A phenylalanine in a loop of the bacterial addiction module toxin RelE lies at the heart of this binding site. The starting nanobody meets it with aromatic and aliphatic side chains and a hydrogen bond to its backbone.

Target sequence: MTSVPLWELRISKVVEKSVRRAPRPDRERLLHALDDMRQNPFTGDVARLKGEPSTFRRRVGDWRVLFDVYVSHRIVEVVAIVRRTTTTHRHR

Starting nanobody: QVQLQESGGGLVQAGGSLRLSCAASGNTIGIFYMGWYRQAPGKEREFVAGIIRSRTNYADSVKGRFTISRDNAKNTVYLQMNSLKPEDTAVYYCAAVDKVNPDLYWGQGTQVTVSS

Here is the predicted structure of the unmutated complex.
């Protein structure tokens, strides 16, 4: 269900390409996550990246969506989408 | 720096109800988001419900059964969980985000166990 977005989602051409190149099941999950972020960027499995002042991570299967939130302007900037390539550690 | 304290978890029969509470303390003036997440053993953490100002969002799996609400005076959010199912069994975590945006704050979690 799409409602009126609260947040402007900004995605660079590089990030768009990463989504298009993902395998189809992953691409569909990534697109759904990006759409959810327009309503509320914190609706997923989110965490703060250690050592980064303002960057959050949203887990989408084997992928990570890295984003910044600019509250005053109601902007979510997706800075990267990356796939995990190593053994996952389930840390706090 | 913000501390979050969850309460209200426990053991309940399927079909029953629980109400979780999460109180924020410390430097709370900039908190603009509070939400609930859950993690069952062997599963990824998932979003349950969240509130930004007066707008609420719910995971599809809990819509119509769970309600998030906020006490404006206390920086406290509640999760009313009705019609509980065994698949709702998880540790439930409260989270908050400050608009100055230094960090995402997490509570310690409260166990909810729904027996059939």
């Amino acid at each position: 269900m799409t409602s009126v977005p609260l947040w402007e989602l900004r995605i660079s051409k590089v990030v768009e390409k990463s989504v298009r190149r993902a395998p189809r099941p992953d691409r569909e999950r990534l697109l759904h996550a990006l759409d959810d972020m327009r309503q509320n960027p914190f609706t997923g499995d989110v965490a703060r990246l250690k050592g980064e002042p303002s960057t959050f991570r949203r887990r989408v299967g084997d992928w990570r969506v890295l984003f910044d939130v600019y509250v005053s302007h109601r902007i979510v900037e997706v800075v990267a989408i990356v796939r995990r390539t190593t053994t996952t550690h389930r840390h706090r | 720096q913000v501390q979050l304290q969850e309460s209200g978890g426990g053991l309940v029969q399927a079909g029953g109800s629980l109400r979780l509470s999460c109180a924020a303390s410390g430097n709370t003036i900039g908190i603009f988001y509070m939400g609930w997440y859950r993690q069952a053993p062997g599963k990824e953490r998932e979003f349950v419900a969240g509130i930004i100002r007066s707008r609420t969002n719910y995971a599809d799996s809990v819509k119509g059964r769970f309600t998030i609400s906020r006490d404006n005076a206390k920086n406290t959010v509640y999760l009313q969980m009705n019609s509980l199912k065994p698949e709702d069994t998880a540790v439930y975590y409260c989270a908050a985000v400050d608009k100055v945006n230094p960090d995402l704050y997490w509570g310690q979690g409260t166990q909810v166990t729904v027996s059939s």

The structures and effects on binding described here are a prediction model's presumably reasonable guesses, and none has been measured. Numbering is sequential along each chain, with no antibody scheme. Each candidate carries one edit to the nanobody and is compared with the current lead, the best design so far.

## Candidate 1: P102E

The backbone of P102, in CDR3, forms a hydrogen bond with target R48. With glutamate here, the nanobody is expected to be a much weaker binder, and the starting design remains the current lead. No reliable pose emerges, but a negative charge may be unwelcome near the target's nonpolar V69 and V71.

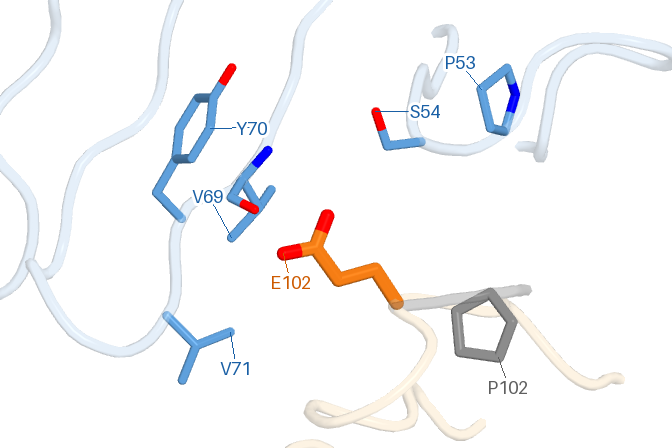
P102E laid onto the earlier pose, with the old side chain gray, the new one orange, and target P53, S54, V69, Y70 and V71 blue. The close-ups each come from a single predicted structure, whose polar contacts are dashed; only those that persist from model to model count as bonds in the text.

## Candidate 2: V97I

V97 in CDR3 rests against F42, the target's central phenylalanine. Isoleucine adds one carbon, and the expected result is a far weaker binder. The candidate cannot be placed with confidence. Perhaps the space beside the ring is too tight for a larger branched side chain.

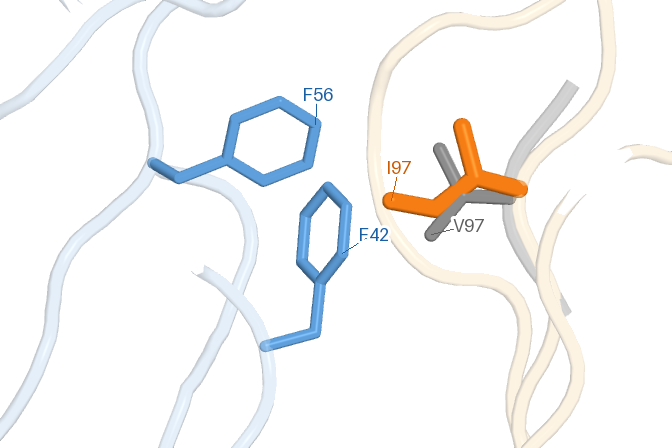
V97I laid onto the earlier pose, beside target F42 and F56.

## Candidate 3: D103T

D103 in CDR3 lies against target R48 and forms a salt bridge with it. The threonine version is expected to be a weaker binder. Its pose is uncertain, though losing the charge that complements the arginine is a plausible cost in this version of the loop.

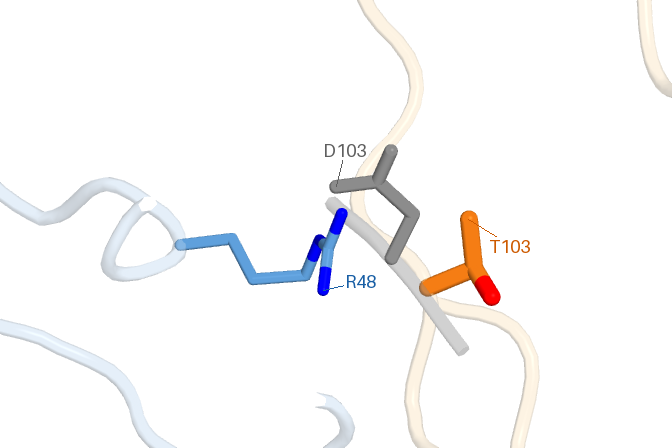
D103T beside target R48.

## Candidate 4: N57T

In CDR2, N57 hydrogen bonds to target N40 and touches both N40 and T43. Threonine is expected to make a weaker binder, with no dependable pose. Its hydroxyl can also form hydrogen bonds, but may not reach as far as the asparagine amide.

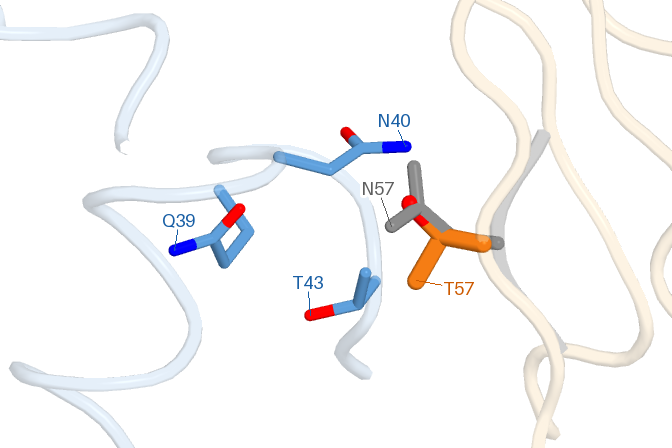
N57T with target Q39, N40 and T43.

## Candidate 5: K99F

K99 in CDR3 leans on target V71. A weaker binder is expected when phenylalanine takes its place, and the new contacts are unclear. Lysine can offer a flexible hydrocarbon stem while keeping its charge in water, an arrangement that a rigid ring probably cannot copy.

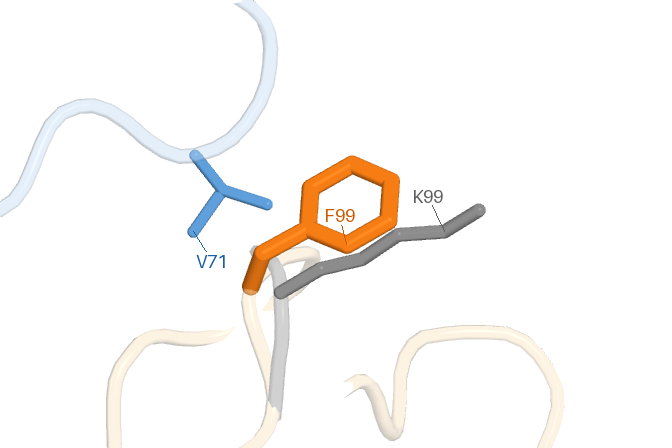
K99F next to target V71.

## Candidate 6: Y33I

The ring of Y33 in CDR1 sits against target F42. With isoleucine, the design is expected to be a much weaker binder. It has no trustworthy pose, and a reasonable inference is that a short, branched side chain cannot replace tyrosine's reach and polar tip.

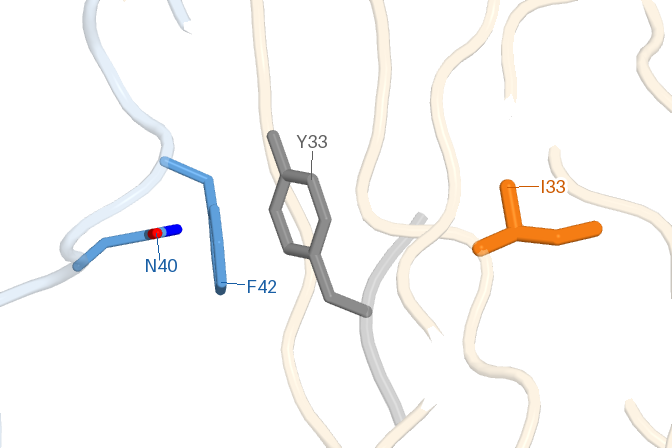
Y33I laid onto the earlier pose, near target N40 and F42.

## Candidate 7: N101R

N101 in CDR3 makes no steady contact with the target. The arginine candidate is expected to be a stronger binder and becomes the current lead, so N101R is carried forward. R101 only grazes target P53, while nanobody I52 eases away from target N40. These contacts do not explain the gain.

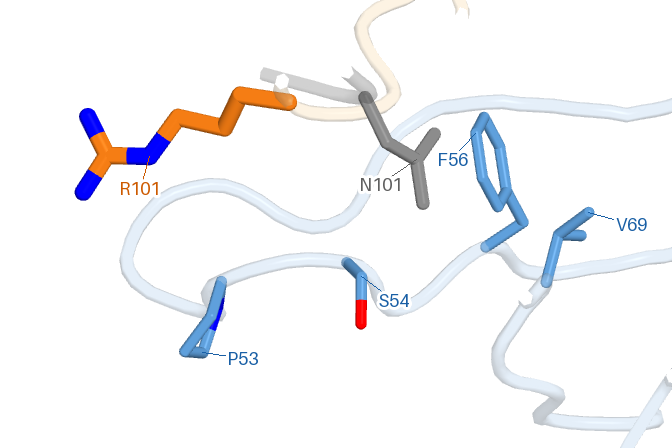
N101R with target P53, S54, F56 and V69.

## Candidate 8: Y33V

Valine now replaces Y33, which still touches target F42. The expectation is a far weaker binder than the current lead, and the pose is unresolved. Like isoleucine, valine probably leaves empty much of the space that tyrosine fills.

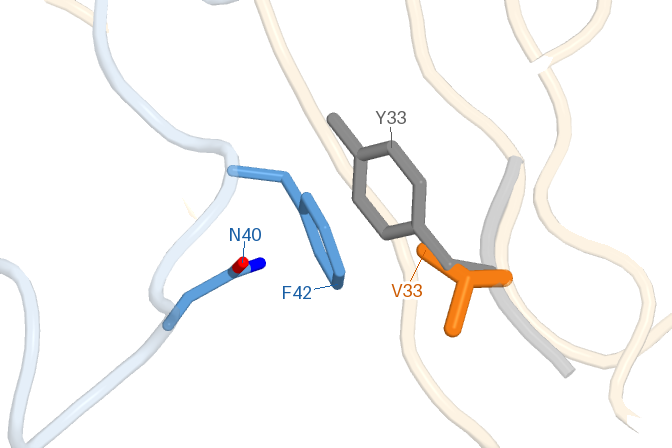
Y33V laid onto the earlier pose, with target N40 and F42.

## Candidate 9: Y33F

This edit removes the hydroxyl of Y33 and keeps the ring that meets target F42. It is expected to yield a much weaker binder, with no reliable placement. An aromatic ring alone therefore seems insufficient. The hydroxyl may support the interface or the nanobody's own loops, although no hydrogen bond from it to the target is identified.

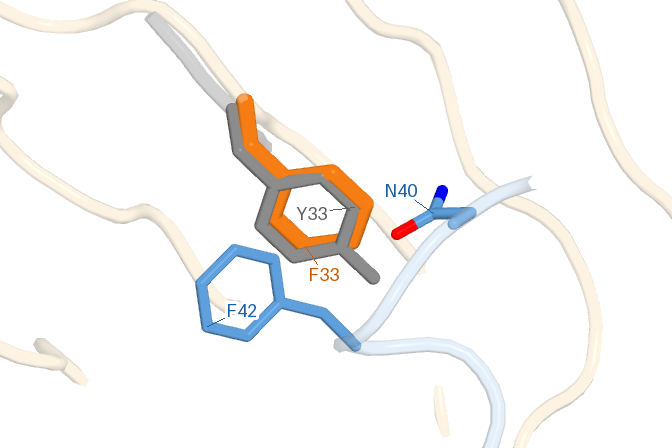
Y33F near target N40 and F42.

## Candidate 10: I52V

In the current lead, I52 of CDR2 only brushes target W7, N40 and R74. Trimmed to valine, it gives what is expected to be a far weaker binder, whose pose is uncertain. Such light contacts hardly explain so large a loss. The missing carbon might help hold neighbouring nanobody side chains in place.

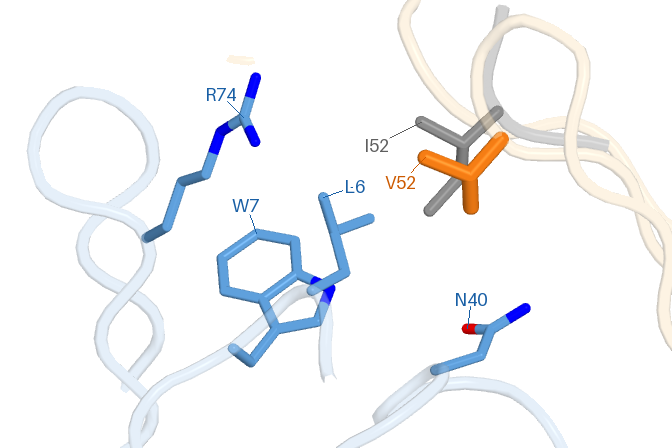
I52V among target L6, W7, N40 and R74.

## Candidate 11: F32Y

F32 in CDR1 nestles against target W7, F42 and V71. Once it gains a hydroxyl, the nanobody is expected to be a much weaker binder. No convincing pose is found. This hydrophobic patch may offer the polar group neither room nor a partner to replace the water it sheds.

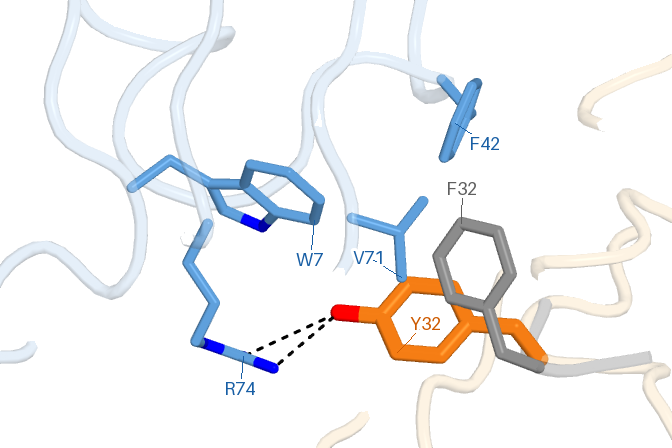
F32Y with target W7, F42, V71 and R74.

## Candidate 12: P102L

In the current lead, P102 rests on target F56. Leucine is expected to make a stronger binder, and P102L joins N101R in the new current lead.

L102 touches target T55, F56 and V69, and its backbone hydrogen bonds to target R48. Elsewhere, nanobody I52 settles back against target N40, while D103 loses its salt bridge to target R48. Fuller coverage of the nonpolar surface, perhaps helped by a freer backbone, seems to outweigh that loss.

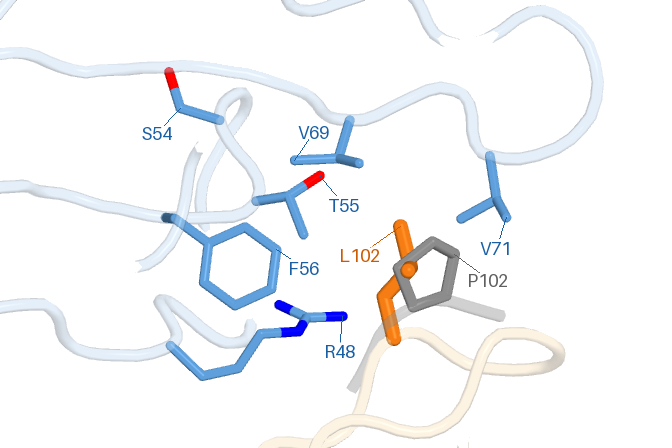
P102L with target R48, S54, T55, F56, V69 and V71.

## Candidate 13: F32M

Methionine replaces the F32 ring that contacts target W7, F42 and V71. This candidate is expected to be a far weaker binder and lacks a dependable pose. Taken with F32Y, the result suggests that the patch needs a side chain that is both flat and wholly nonpolar.

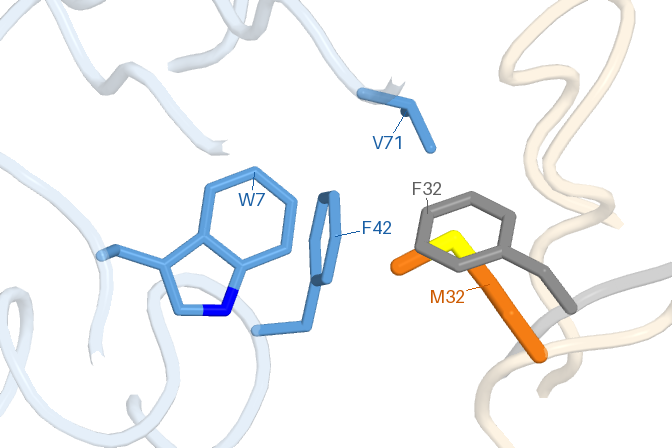
F32M beside target W7, F42 and V71.

## Candidate 14: Y33F

Y33, still against target F42, is changed to phenylalanine with L102 now in place. Once more, a much weaker binder is expected. This time the contacts are visible: F33 stays on target F42, but framework Y37 loses touch with target V46. The hydroxyl may thus help set how the wider binding face sits.

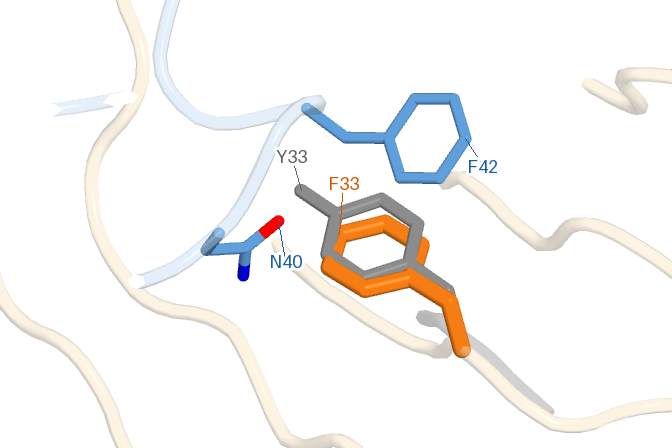
Y33F in the L102 background, with target N40 and F42.

## Candidate 15: L104F

L104 in CDR3 lies along target A47 and R48. The phenylalanine version is expected to be a weaker binder. Its ring contacts target V46 and F56 instead, and nanobody Y37 no longer rests on V46. The larger side chain appears to gain its new contacts at the expense of existing ones.

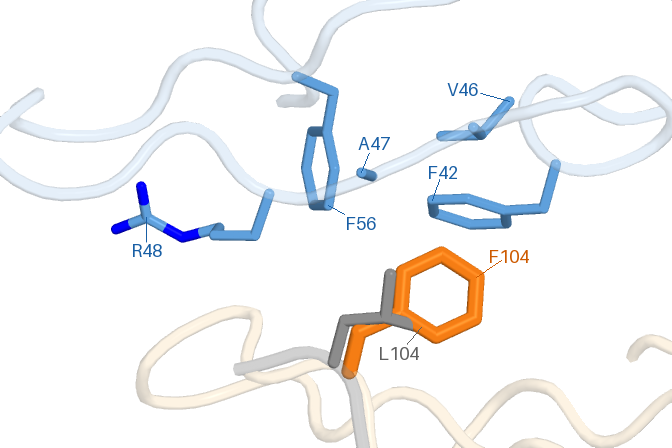
L104F with target F42, V46, A47, R48 and F56.

## Candidate 16: R55M

R55 in CDR2 touches target L6 and hydrogen bonds to target Q39 and the backbone of target V4. With methionine, the design is expected to be about as strong a binder, and the current lead keeps its arginine. M55 retains only the L6 contact. The hydrogen bonds may be worth little overall, as is common where water competes for them.

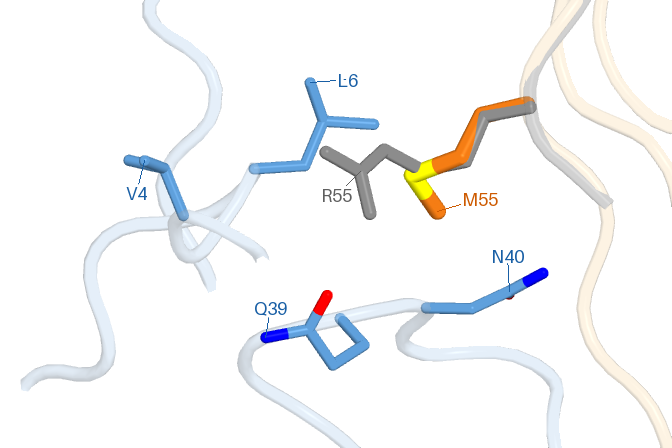
R55M near target V4, L6, Q39 and N40.

## Candidate 17: R53Y

R53 in CDR2 holds its positive charge close to another, on target R74. Tyrosine is expected to give a stronger binder, and R53Y is carried forward with N101R and P102L. Y53 lies against R74, and nanobody I52 now also reaches target F42. The edit probably relieves repulsion while supplying a ring, a favorable neighbour for arginine.

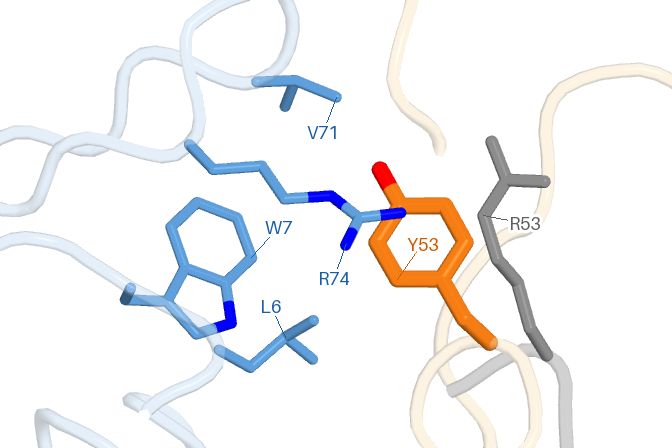
R53Y with target L6, W7, V71 and R74.

## Candidate 18: G30S

G30 in CDR1 has no lasting contact with the target. The serine candidate is expected to be neither a stronger nor a weaker binder, so glycine stays. S30 also makes no steady contact, which probably explains the lack of effect.

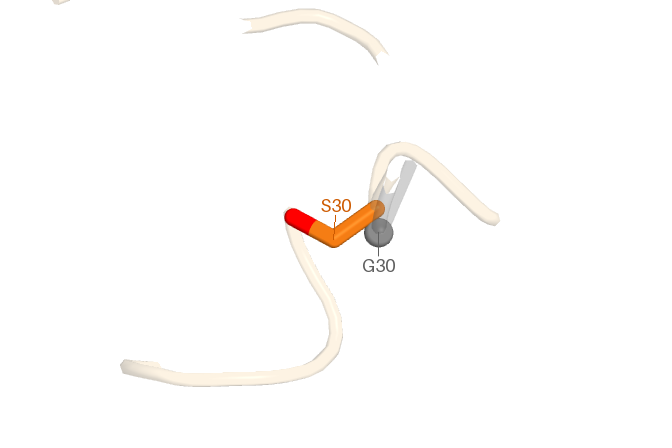
G30S, with no target residue close enough to be drawn.

## Candidate 19: L102F

L102 now contacts target S54, F56 and V69, with its backbone hydrogen bonded to target R48. Phenylalanine here is expected to make a much weaker binder, leaving the current lead unchanged. F102 keeps those interactions and adds target V71, but nanobody L104 loses contact with R48. The ring may overfill the site and shift the loop, so touching more residues need not mean fitting better.

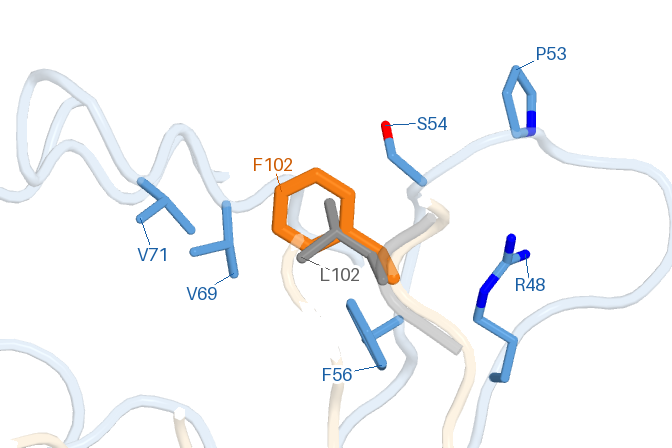
L102F with target R48, P53, S54, F56, V69 and V71.

## What the predictions favor

The best design overall is N101R/P102L/R53Y. It is expected to be a much stronger binder than the starting nanobody, and its interface is predicted with confidence.

Final sequence: QVQLQESGGGLVQAGGSLRLSCAASGNTIGIFYMGWYRQAPGKEREFVAGIIYSRTNYADSVKGRFTISRDNAKNTVYLQMNSLKPEDTAVYYCAAVDKVRLDLYWGQGTQVTVSS

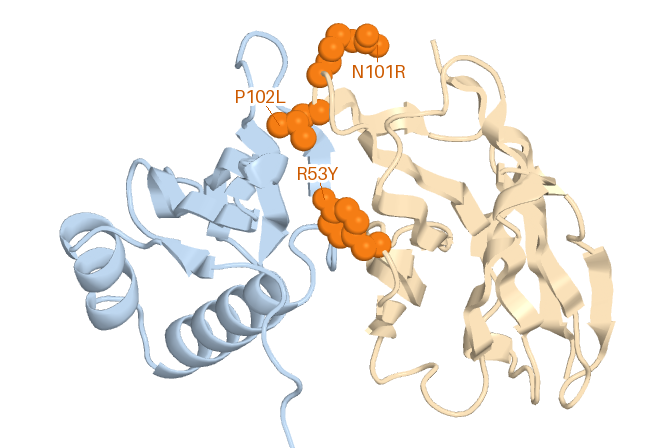
The final complex, with the target pale blue, the nanobody pale orange, and the side chains changed by N101R/P102L/R53Y as orange spheres.

The predictions favor a closely fitted core around target F42 and W7. On the nanobody, that means phenylalanine at 32, tyrosine at 33, isoleucine at 52 and valine at 97, where even conservative edits carry large predicted costs. Framework Y37 hydrogen bonds to the target backbone, and E44 and R45 form salt bridges with target R59 and D45, respectively, though no edit tests these positions.

In CDR3, the predictions favor leucine at 102 against target F56 and V69, leucine at 104 along target A47 and R48, and lysine at 99 beside target V71. Arginine at 101 is also preferred, and in the final design its backbone hydrogen bonds to target R48. Aspartate fares better than threonine at 103 in the starting design, although its salt bridge does not persist. In CDR2, tyrosine at 53 suits target R74 and asparagine at 57 suits target N40. Nanobody position 55 tolerates methionine, and position 30 tolerates serine.

The changes to avoid, by these predictions, are a positive charge at 53 facing target R74, a negative charge at 102, bulky rings at 99, 102 or 104, and reshaping of the side chains that surround target F42.